# Design review: a minibinder for PHF20L1

The target is isoform 5 of PHD finger protein 20-like protein 1 (PHF20L1), possibly a single domain of it.

Target sequence: MSKKPPNRPGITFEIGARLEALDYLQKWYPSRIEKIDYEEGKMLVHFERWSHRYDEWIYWDSNRLRPLERPALRKEGLKDEEELFLFE

Starting binder sequence: GLSAEDRAEALDLIAFIRRKLAYMRSLLAQARKVSKKSARFKRLMRRMKAISKIVQVAMDRIEELLGGEPFPEYEEVKVMVAKLKHRVDDLLAQ

Co-folded model of the target and the binder:
Amino acid sequence: MSKKPPNRPGITFEIGARLEALDYLQKWYPSRIEKIDYEEGKMLVHFERWSHRYDEWIYWDSNRLRPLERPALRKEGLKDEEELFLFE
Amino acid sequence: GLSAEDRAEALDLIAFIRRKLAYMRSLLAQARKVSKKSARFKRLMRRMKAISKIVQVAMDRIEELLGGEPFPEYEEVKVMVAKLKHRVDDLLAQ
């Protein structure tokens, strides 16, 4: 049966969506979903810092995926505004 | 020139390689204490081989960041990798 993406807070399972992913070297990087295989329940994940030759297929329920770390930086309202300014 | 971000990433990958080499040296020391025909020797060799592949990927990423720029910390690590590979090859040839 085809699989449905899980409901994971802070992660959008769509092509082009961003997240953090743990790569082959067990290092976390900001990443982007390039493809989704709904039959196997996995995604081709692109590590944004690296060339596409390092893209990896990762199951969407894997603990190798986590939300981008912005939520922790937003705990004290004023930091959210400073963070957004720095990103622009 | 090398951006501060790329320099920091290169140094982080170099530290990663140093940790993997330290682990490989420990595995090599263990491998010298057992029979080359034993199952444990074979497991140690497979583990060192797997770590060598991981180290090579990290080195490829460092070289991609450096783009040919001189980087003394990386040159040191390259020597360390080559020396350890030679020691592993020597053990296998004996």
């Amino acid at each position: 049966m085809s699989k449905k993406p899980p409901n994971r807070p802070g992660i959008t399972f769509e092509i082009g969506a961003r997240l953090e992913a743990l790569d082959y070297l067990q290092k976390w990087y900001p990443s982007r979903i390039e493809k989704i295989d709904y039959e196997e329940g996995k995604m081709l994940v692109h590590f944004e810092r690296w060339s596409h030759r390092y893209d990896e297929w990762i199951y969407w329920d894997s603990n190798r995926l986590r939300p981008l770390e912005r939520p922790a930086l937003r705990k004290e309202g004023l930091k959210d505004e400073e963070e957004l300014f720095l990103f622009e | 020139g090398l951006s501060a971000e790329d320099r920091a990433e290169a140094l982080d990958l170099i530290a990663f390689i140093r940790r993997k080499l330290a682990y490989m040296r420990s595995l090599l020391a263990q491998a010298r204490k057992v029979s080359k025909k034993s199952a444990r020797f074979k497991r140690l060799m497979r583990r060192m081989k797997a770590i060598s592949k991981i180290v090579q990927v990290a080195m490829d990423r460092i070289e991609e960041l450096l783009g040919g720029e001189p980087f003394p910390e990386y040159e040191e690590v390259k020597v360390m990798v080559a020396k350890l590979k030679h020691r592993v090859d020597d053990l296998l040839a004996q």

Every structure and every effect on binding described here is computed, and none is measured.

## The central stretch of helix 2

The first mutant carries D60M in the binder's helix 2. The starting design has no reliable placement on the target, so D60 has no known contacts. The variant's predicted binding far outperforms that of the start, and it becomes the best design so far. M60 rests against the target's Y54, probably because a flexible, nonpolar side chain suits an aromatic ring better than a short, charged one.

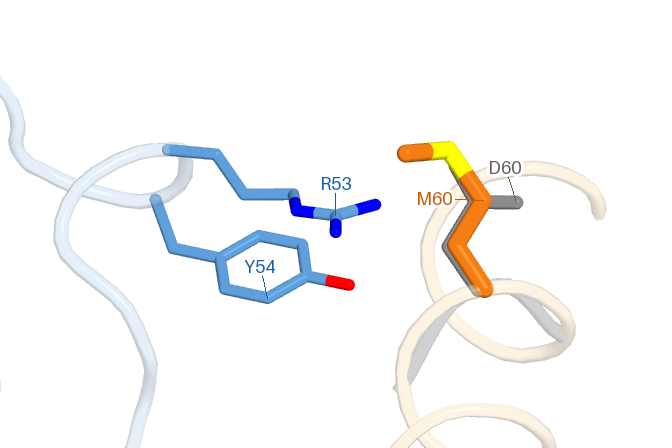
D60M near the target's R53 and Y54, with the old binder laid onto the new pose; close-ups show old side chains in gray, new ones in orange and target residues in blue. Dashes in these pictures mark polar contacts in a single prediction; only those that persist from model to model count as bonds in the text.

The next mutant combines Y23L in helix 1 with V57N in helix 2. The binder's Y23 has no lasting target contact, while V57 lies against the target's Y24 and L25. The pair is predicted to make the binder bind far worse, and the complex loses its defined arrangement. A polar amide on that hydrophobic patch is a plausible cause, though Y23L may contribute.

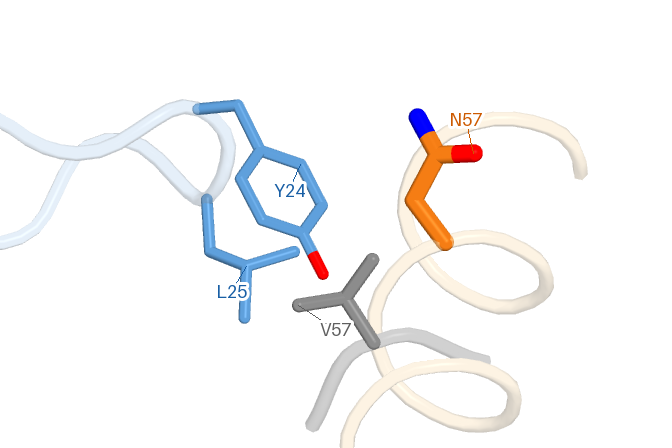
V57N beside the target's Y24 and L25.

L13Y and R61M come next. L13, in helix 1, touches the target's K27 and W50. R61, in helix 2, forms a salt bridge with the target's D23 and leans on L25, W50 and Y54. With both substitutions, predicted binding weakens sharply, and no dependable binding mode remains. Methionine keeps some of arginine's nonpolar length but cannot pair with D23, which may explain part of the loss.

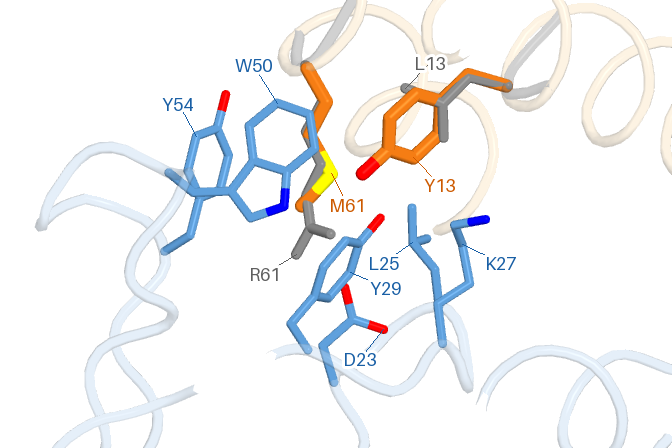
R61M and L13Y, laid onto the earlier design's pose, with the target's D23, L25, K27, Y29, W50 and Y54.

I54M changes a helix 2 residue that sits against the target's Y24 and L25. This variant's predicted binding underperforms that of the best design so far, which still carries only D60M. The binder's M54 touches the same residues as the isoleucine, so the contacts do not explain the drop.

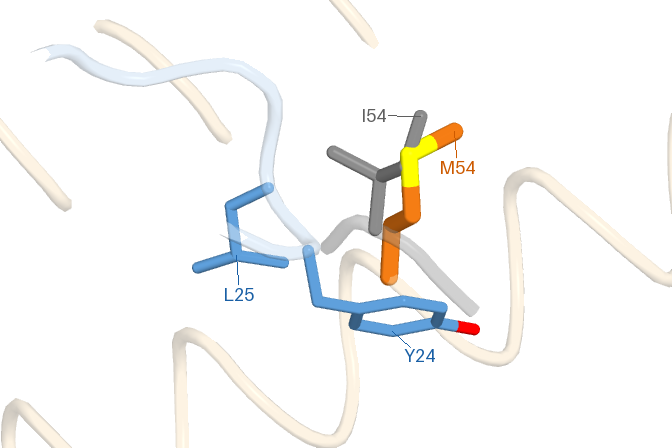
I54M beside the target's Y24 and L25.

## Helix 1 and the neighboring face of helix 2

Another mutant pairs E9W with M60V. E9, in helix 1, makes a salt bridge to the target's K27, hydrogen-bonds to Y29 and lies against R49 and W50. M60 touches the target's Y54. These substitutions make the binder far worse in the prediction, leaving its position uncertain. Tryptophan cannot supply glutamate's charge, and valine is shorter than methionine and less at home in a helix, so either could be responsible.

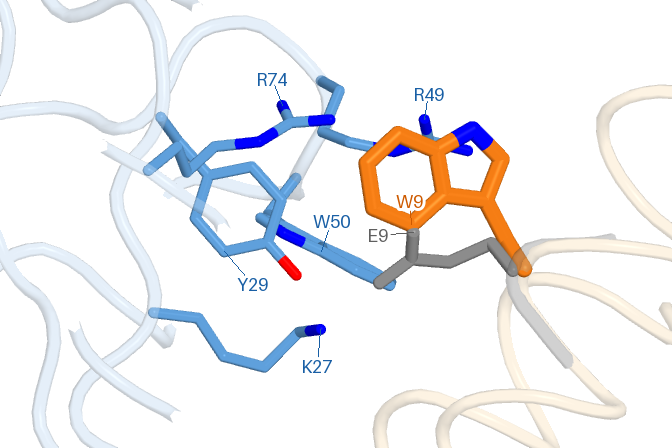
E9W, laid onto the earlier design's pose, with the target's K27, Y29, R49, W50 and R74.

E9L alters the same partner of the target's K27 and Y29, this time alongside L65F, where the helix 2 leucine touches the target's W50. With this pair, modelled binding falls steeply, and the binder finds no settled placement. Both mutants at position 9 remove the carboxylate, suggesting that it matters, but a phenylalanine crowding W50 could also be at fault here.

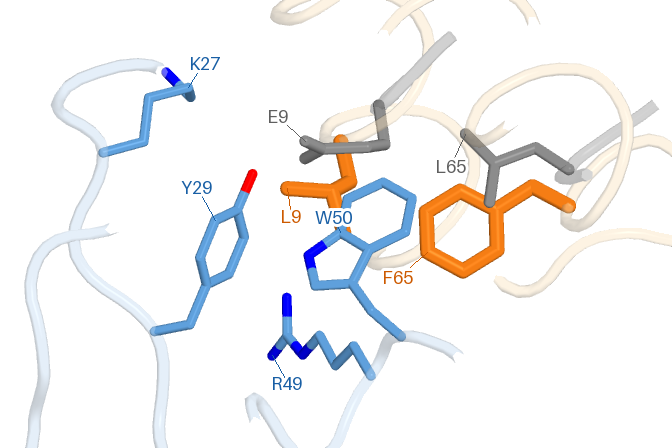
E9L and L65F with the target's K27, Y29, R49 and W50.

A10I replaces a helix 1 alanine with no regular target contact, and V57E accompanies it at the valine facing the target's Y24 and L25. The variant's predicted binding falls far short of the best design so far, and no trustworthy complex emerges. Burying a charge against these side chains would cost hydration with little in return, although the effect of A10I is unknown.

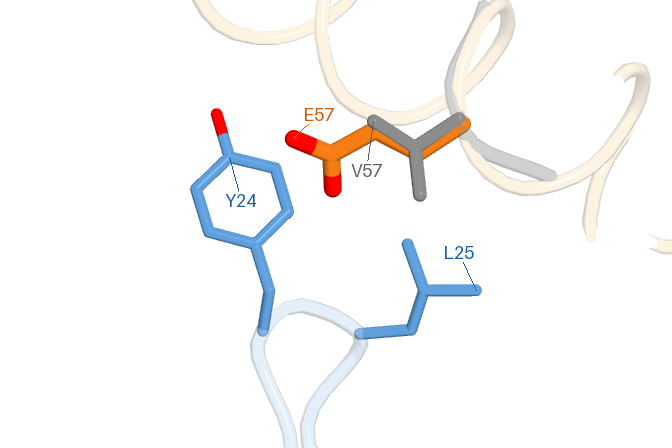
V57E, laid onto the earlier design's pose, with the target's Y24 and L25.

L13Y returns, now with R19M. L13 touches the target's K27 and W50, whereas R19, also in helix 1, has no persistent partner on the target. The binder is predicted to bind worse with these changes. Y13 keeps the leucine's contacts, reaches L25 and hydrogen-bonds to Y29, while M19 stays out of the interface. The binder's E9 gains a salt bridge to R49 but loses its contact with W50, so the larger ring may disturb its neighbor. Because the pose survives, R61M becomes the likelier cause of the earlier collapse with L13Y.

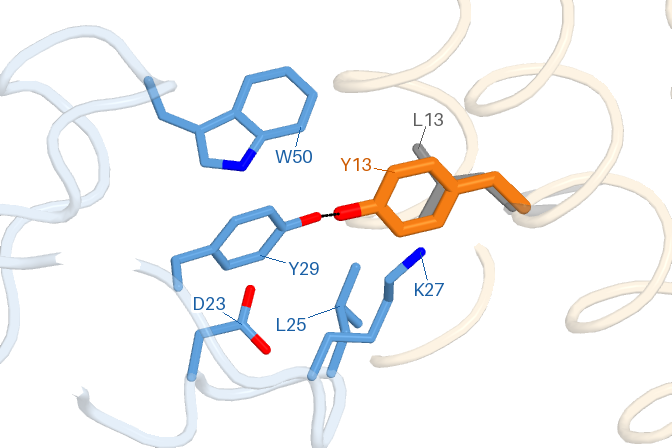
L13Y with the target's D23, L25, K27, Y29 and W50.

D12E and R19Q both fall in helix 1. D12 forms a salt bridge with the target's K27, and R19 makes no steady contact. With the two together, predicted binding weakens greatly, and the binder's placement becomes unreliable. Glutamate preserves the charge, so the contacts offer no clear explanation. The extra length may misplace the carboxylate, or R19 may matter indirectly.

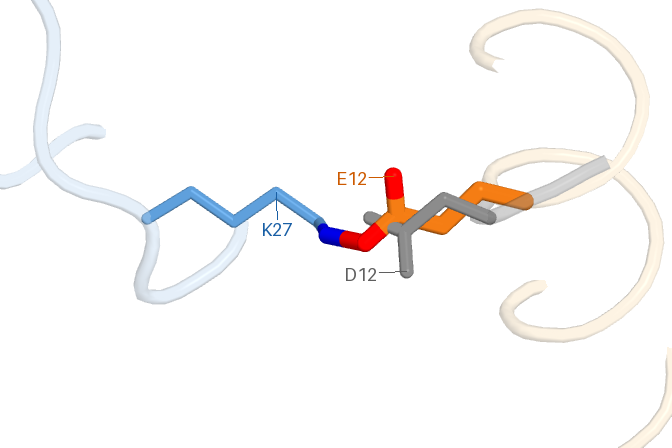
D12E beside the target's K27.

V57E is next paired with Y23I. Here too, the valine starts against the target's Y24 and L25, and the binder's Y23 has no lasting contact. This variant's computed binding is far below that of the best design so far, with no well-defined pose. Every polar replacement of V57 has accompanied a severe loss, which points to a need for a nonpolar residue, though none is tested alone.

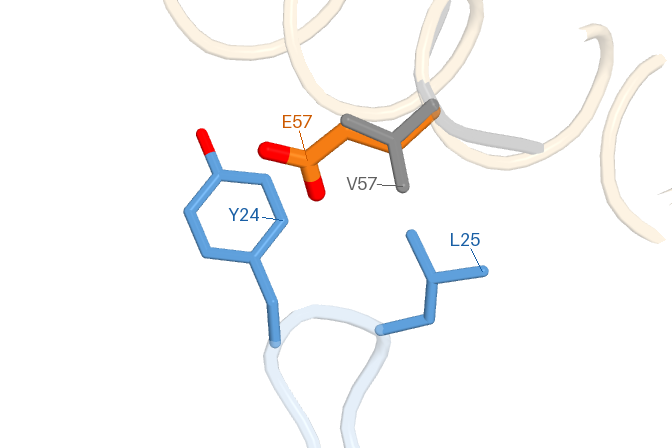
V57E, laid onto the earlier design's pose, next to the target's Y24 and L25.

## Around the target's L25

F16M and I54W approach the target's L25 from both helices. F16 touches it from helix 1, and the binder's I54 touches both it and Y24 from helix 2. The substitutions make for a worse binder in the model. M16 contacts K27 instead of L25, and W54 keeps L25 but loses Y24. Both remain hydrophobic, so the likely problem is a poorer fit in shape.

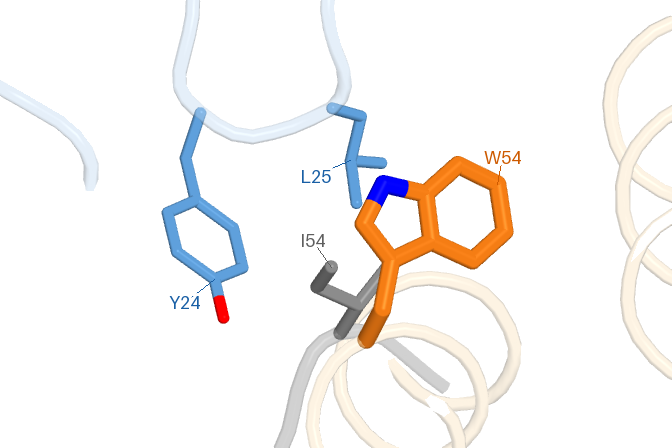
I54W with the target's Y24 and L25.

A50K is a single substitution at a helix 2 alanine that has no stable contact with the target. With A50K, predicted binding weakens. The lysine makes no stable contact either, so the interface does not account for the result. One possibility is that more positive charge is unwelcome in this lysine- and arginine-rich part of the binder.

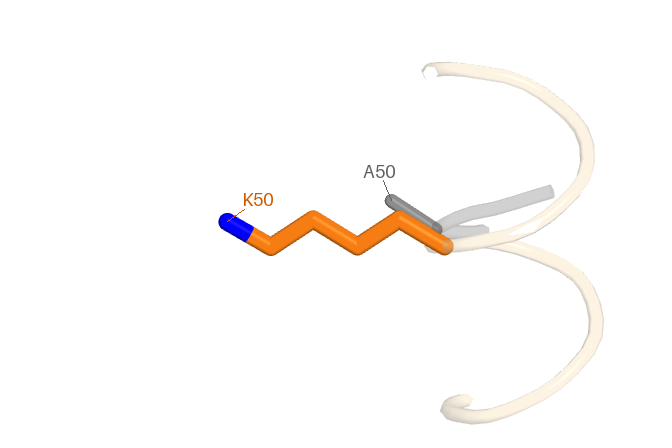
A50K, with no target residue close enough to be drawn.

L13I and F16I modify adjacent turns of helix 1, where L13 touches the target's K27 and W50, and F16 touches L25. The variant's predicted binding underperforms that of the best design so far. I13 keeps only W50, I16 shifts to K27, and the binder's I54 and V57 both lose contact with L25. Isoleucine branches close to the backbone, and the altered shapes appear to loosen the whole cluster around L25.

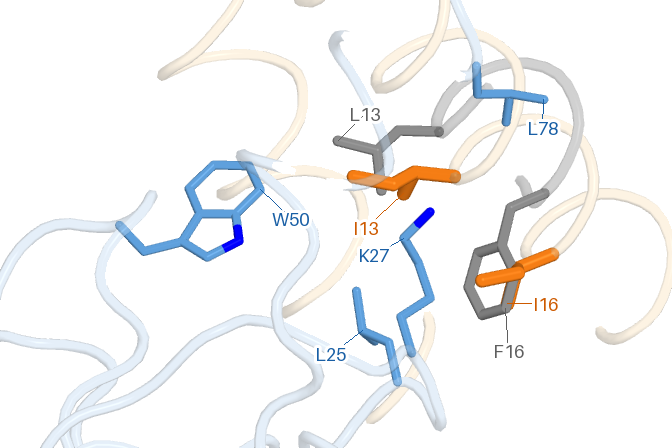
L13I and F16I with the target's L25, K27, W50 and L78.

## Along helix 2, from the target's Y24 to Y54

R61K and E64D each preserve a charge. R61 pairs with the target's D23 and rests on L25, W50 and Y54, while E64 hydrogen-bonds to the target's S51 and Y54. Together they are predicted to make the binder bind better, and this mutant becomes the best design so far.

K61 keeps the D23 salt bridge and the contacts with W50 and Y54, but leaves L25. D64 gives up S51, retains the hydrogen bond to Y54, nestles against that residue and gains a salt bridge to the target's R53. Elsewhere, the binder's E5 loses its salt bridge to R49. A lysine between an acid and aromatic rings is favorable chemistry, and the shorter aspartate may be better placed for R53, but their contributions cannot be separated.

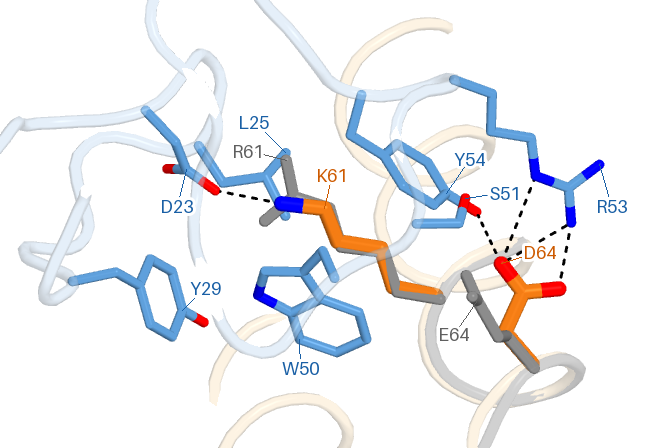
R61K and E64D with the target's D23, L25, Y29, W50, S51, R53 and Y54.

On this new background, I54M is tried again, together with M48L. The binder's I54 lies against the target's Y24 and L25, and M48 has no regular target contact. With this pair, predicted binding improves, and both substitutions join the best design so far.

L48 stays clear of the target, and M54 keeps the isoleucine's partners. The binder's V57 now also reaches the target's Y54, while L13 loses K27. Since I54M alone was unfavorable earlier, methionine is not simply the better residue here. The gain could come from M48L adjusting the binder's own packing, from the changed context of K61 and D64, or from a combination.

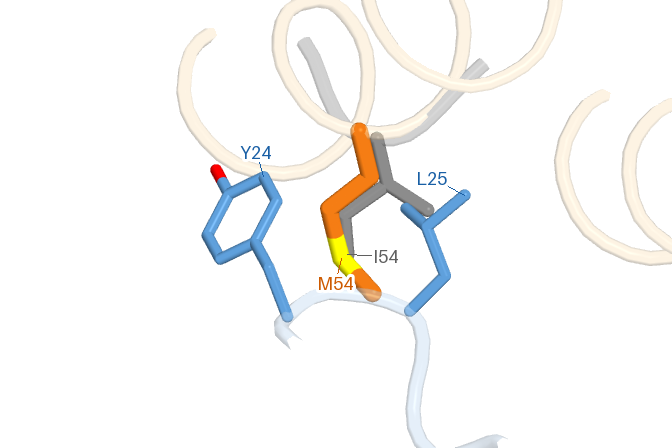
I54M next to the target's Y24 and L25.

K61F and D64L put hydrophobic side chains at two charged positions. K61 pairs with the target's D23, touches W50 and Y54, and has a backbone hydrogen bond with Y54. D64 pairs with the target's R53 and both touches and hydrogen-bonds to Y54. The variant's predicted binding trails the best design so far by a wide margin, and its pose is no longer credible. Neither replacement can form a salt bridge, and nonpolar contact with the rings apparently cannot compensate.

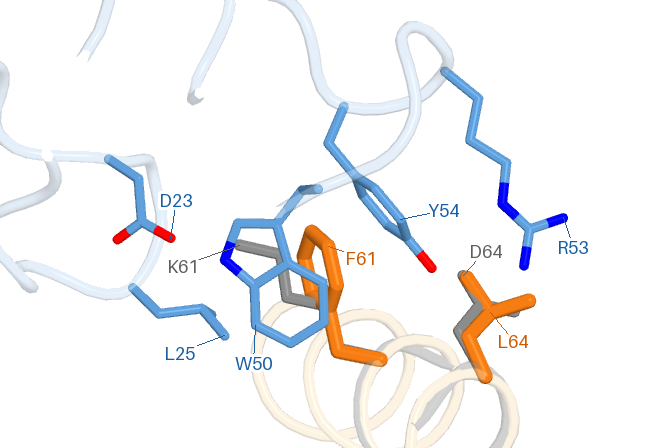
K61F and D64L, laid onto the earlier design's pose, with the target's D23, L25, W50, R53 and Y54.

A58K changes an alanine that only grazes the target's L25. This substitution alone is predicted to make the binder bind far worse, with no reliable position on the target. The alanine's value probably lies in its small size, since a long, charged side chain could crowd L25 and keep helix 2 from approaching closely.

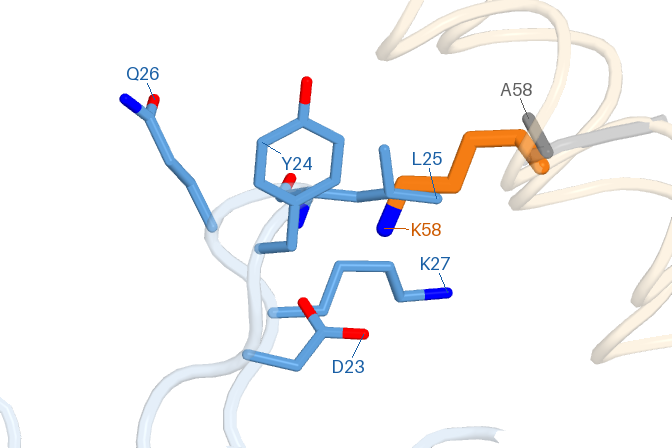
A58K, laid onto the earlier design's pose, with the target's D23, Y24, L25, Q26 and K27.

## The interface as a whole

The best design overall carries M48L, I54M, D60M, R61K and E64D. It has a confidently modelled interface and is predicted to bind far better than the start.

Final binder sequence: GLSAEDRAEALDLIAFIRRKLAYMRSLLAQARKVSKKSARFKRLMRRLKAISKMVQVAMMKIEDLLGGEPFPEYEEVKVMVAKLKHRVDDLLAQ

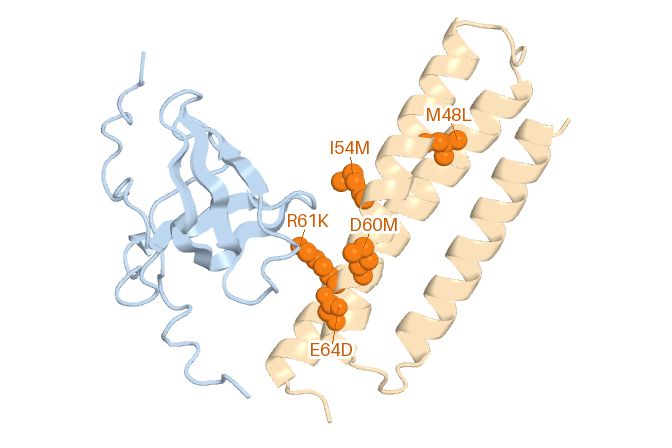
The final complex, with the target in pale blue, the binder in pale orange and side chains that differ from the start as orange spheres.

The predictions favor nonpolar cover for the target's Y24 and L25. The binder's M54 and V57 touch both, F16 meets L25, and K53 lies along Y24. Position 58 appears to need a small residue. The binder's L13 and L65 flank the target's W50, and M60 meets the target's Y54. D60M is the only substitution shown to improve predicted binding on its own.

Around these contacts, the predictions favor complementary charges. Binder position 61 suits a basic residue that pairs with the target's D23 while lying against W50 and Y54, and position 64 suits an acid near the target's R53 and Y54. The best design uses lysine and aspartate there. On helix 1, D6 pairs with the target's R49, D12 with K27, and E9 with both, while also hydrogen-bonding to Y29.

The changes to avoid, judging by the predictions, are polar residues at 57, lysine at 50 or 58, and hydrophobic replacements at 9, 61 or 64. The tested alternatives at 12, 13 and 16 are also disfavored, even when chemically conservative. Apart from the two lysines, these cautions rest on paired substitutions, so they are inferences about each position.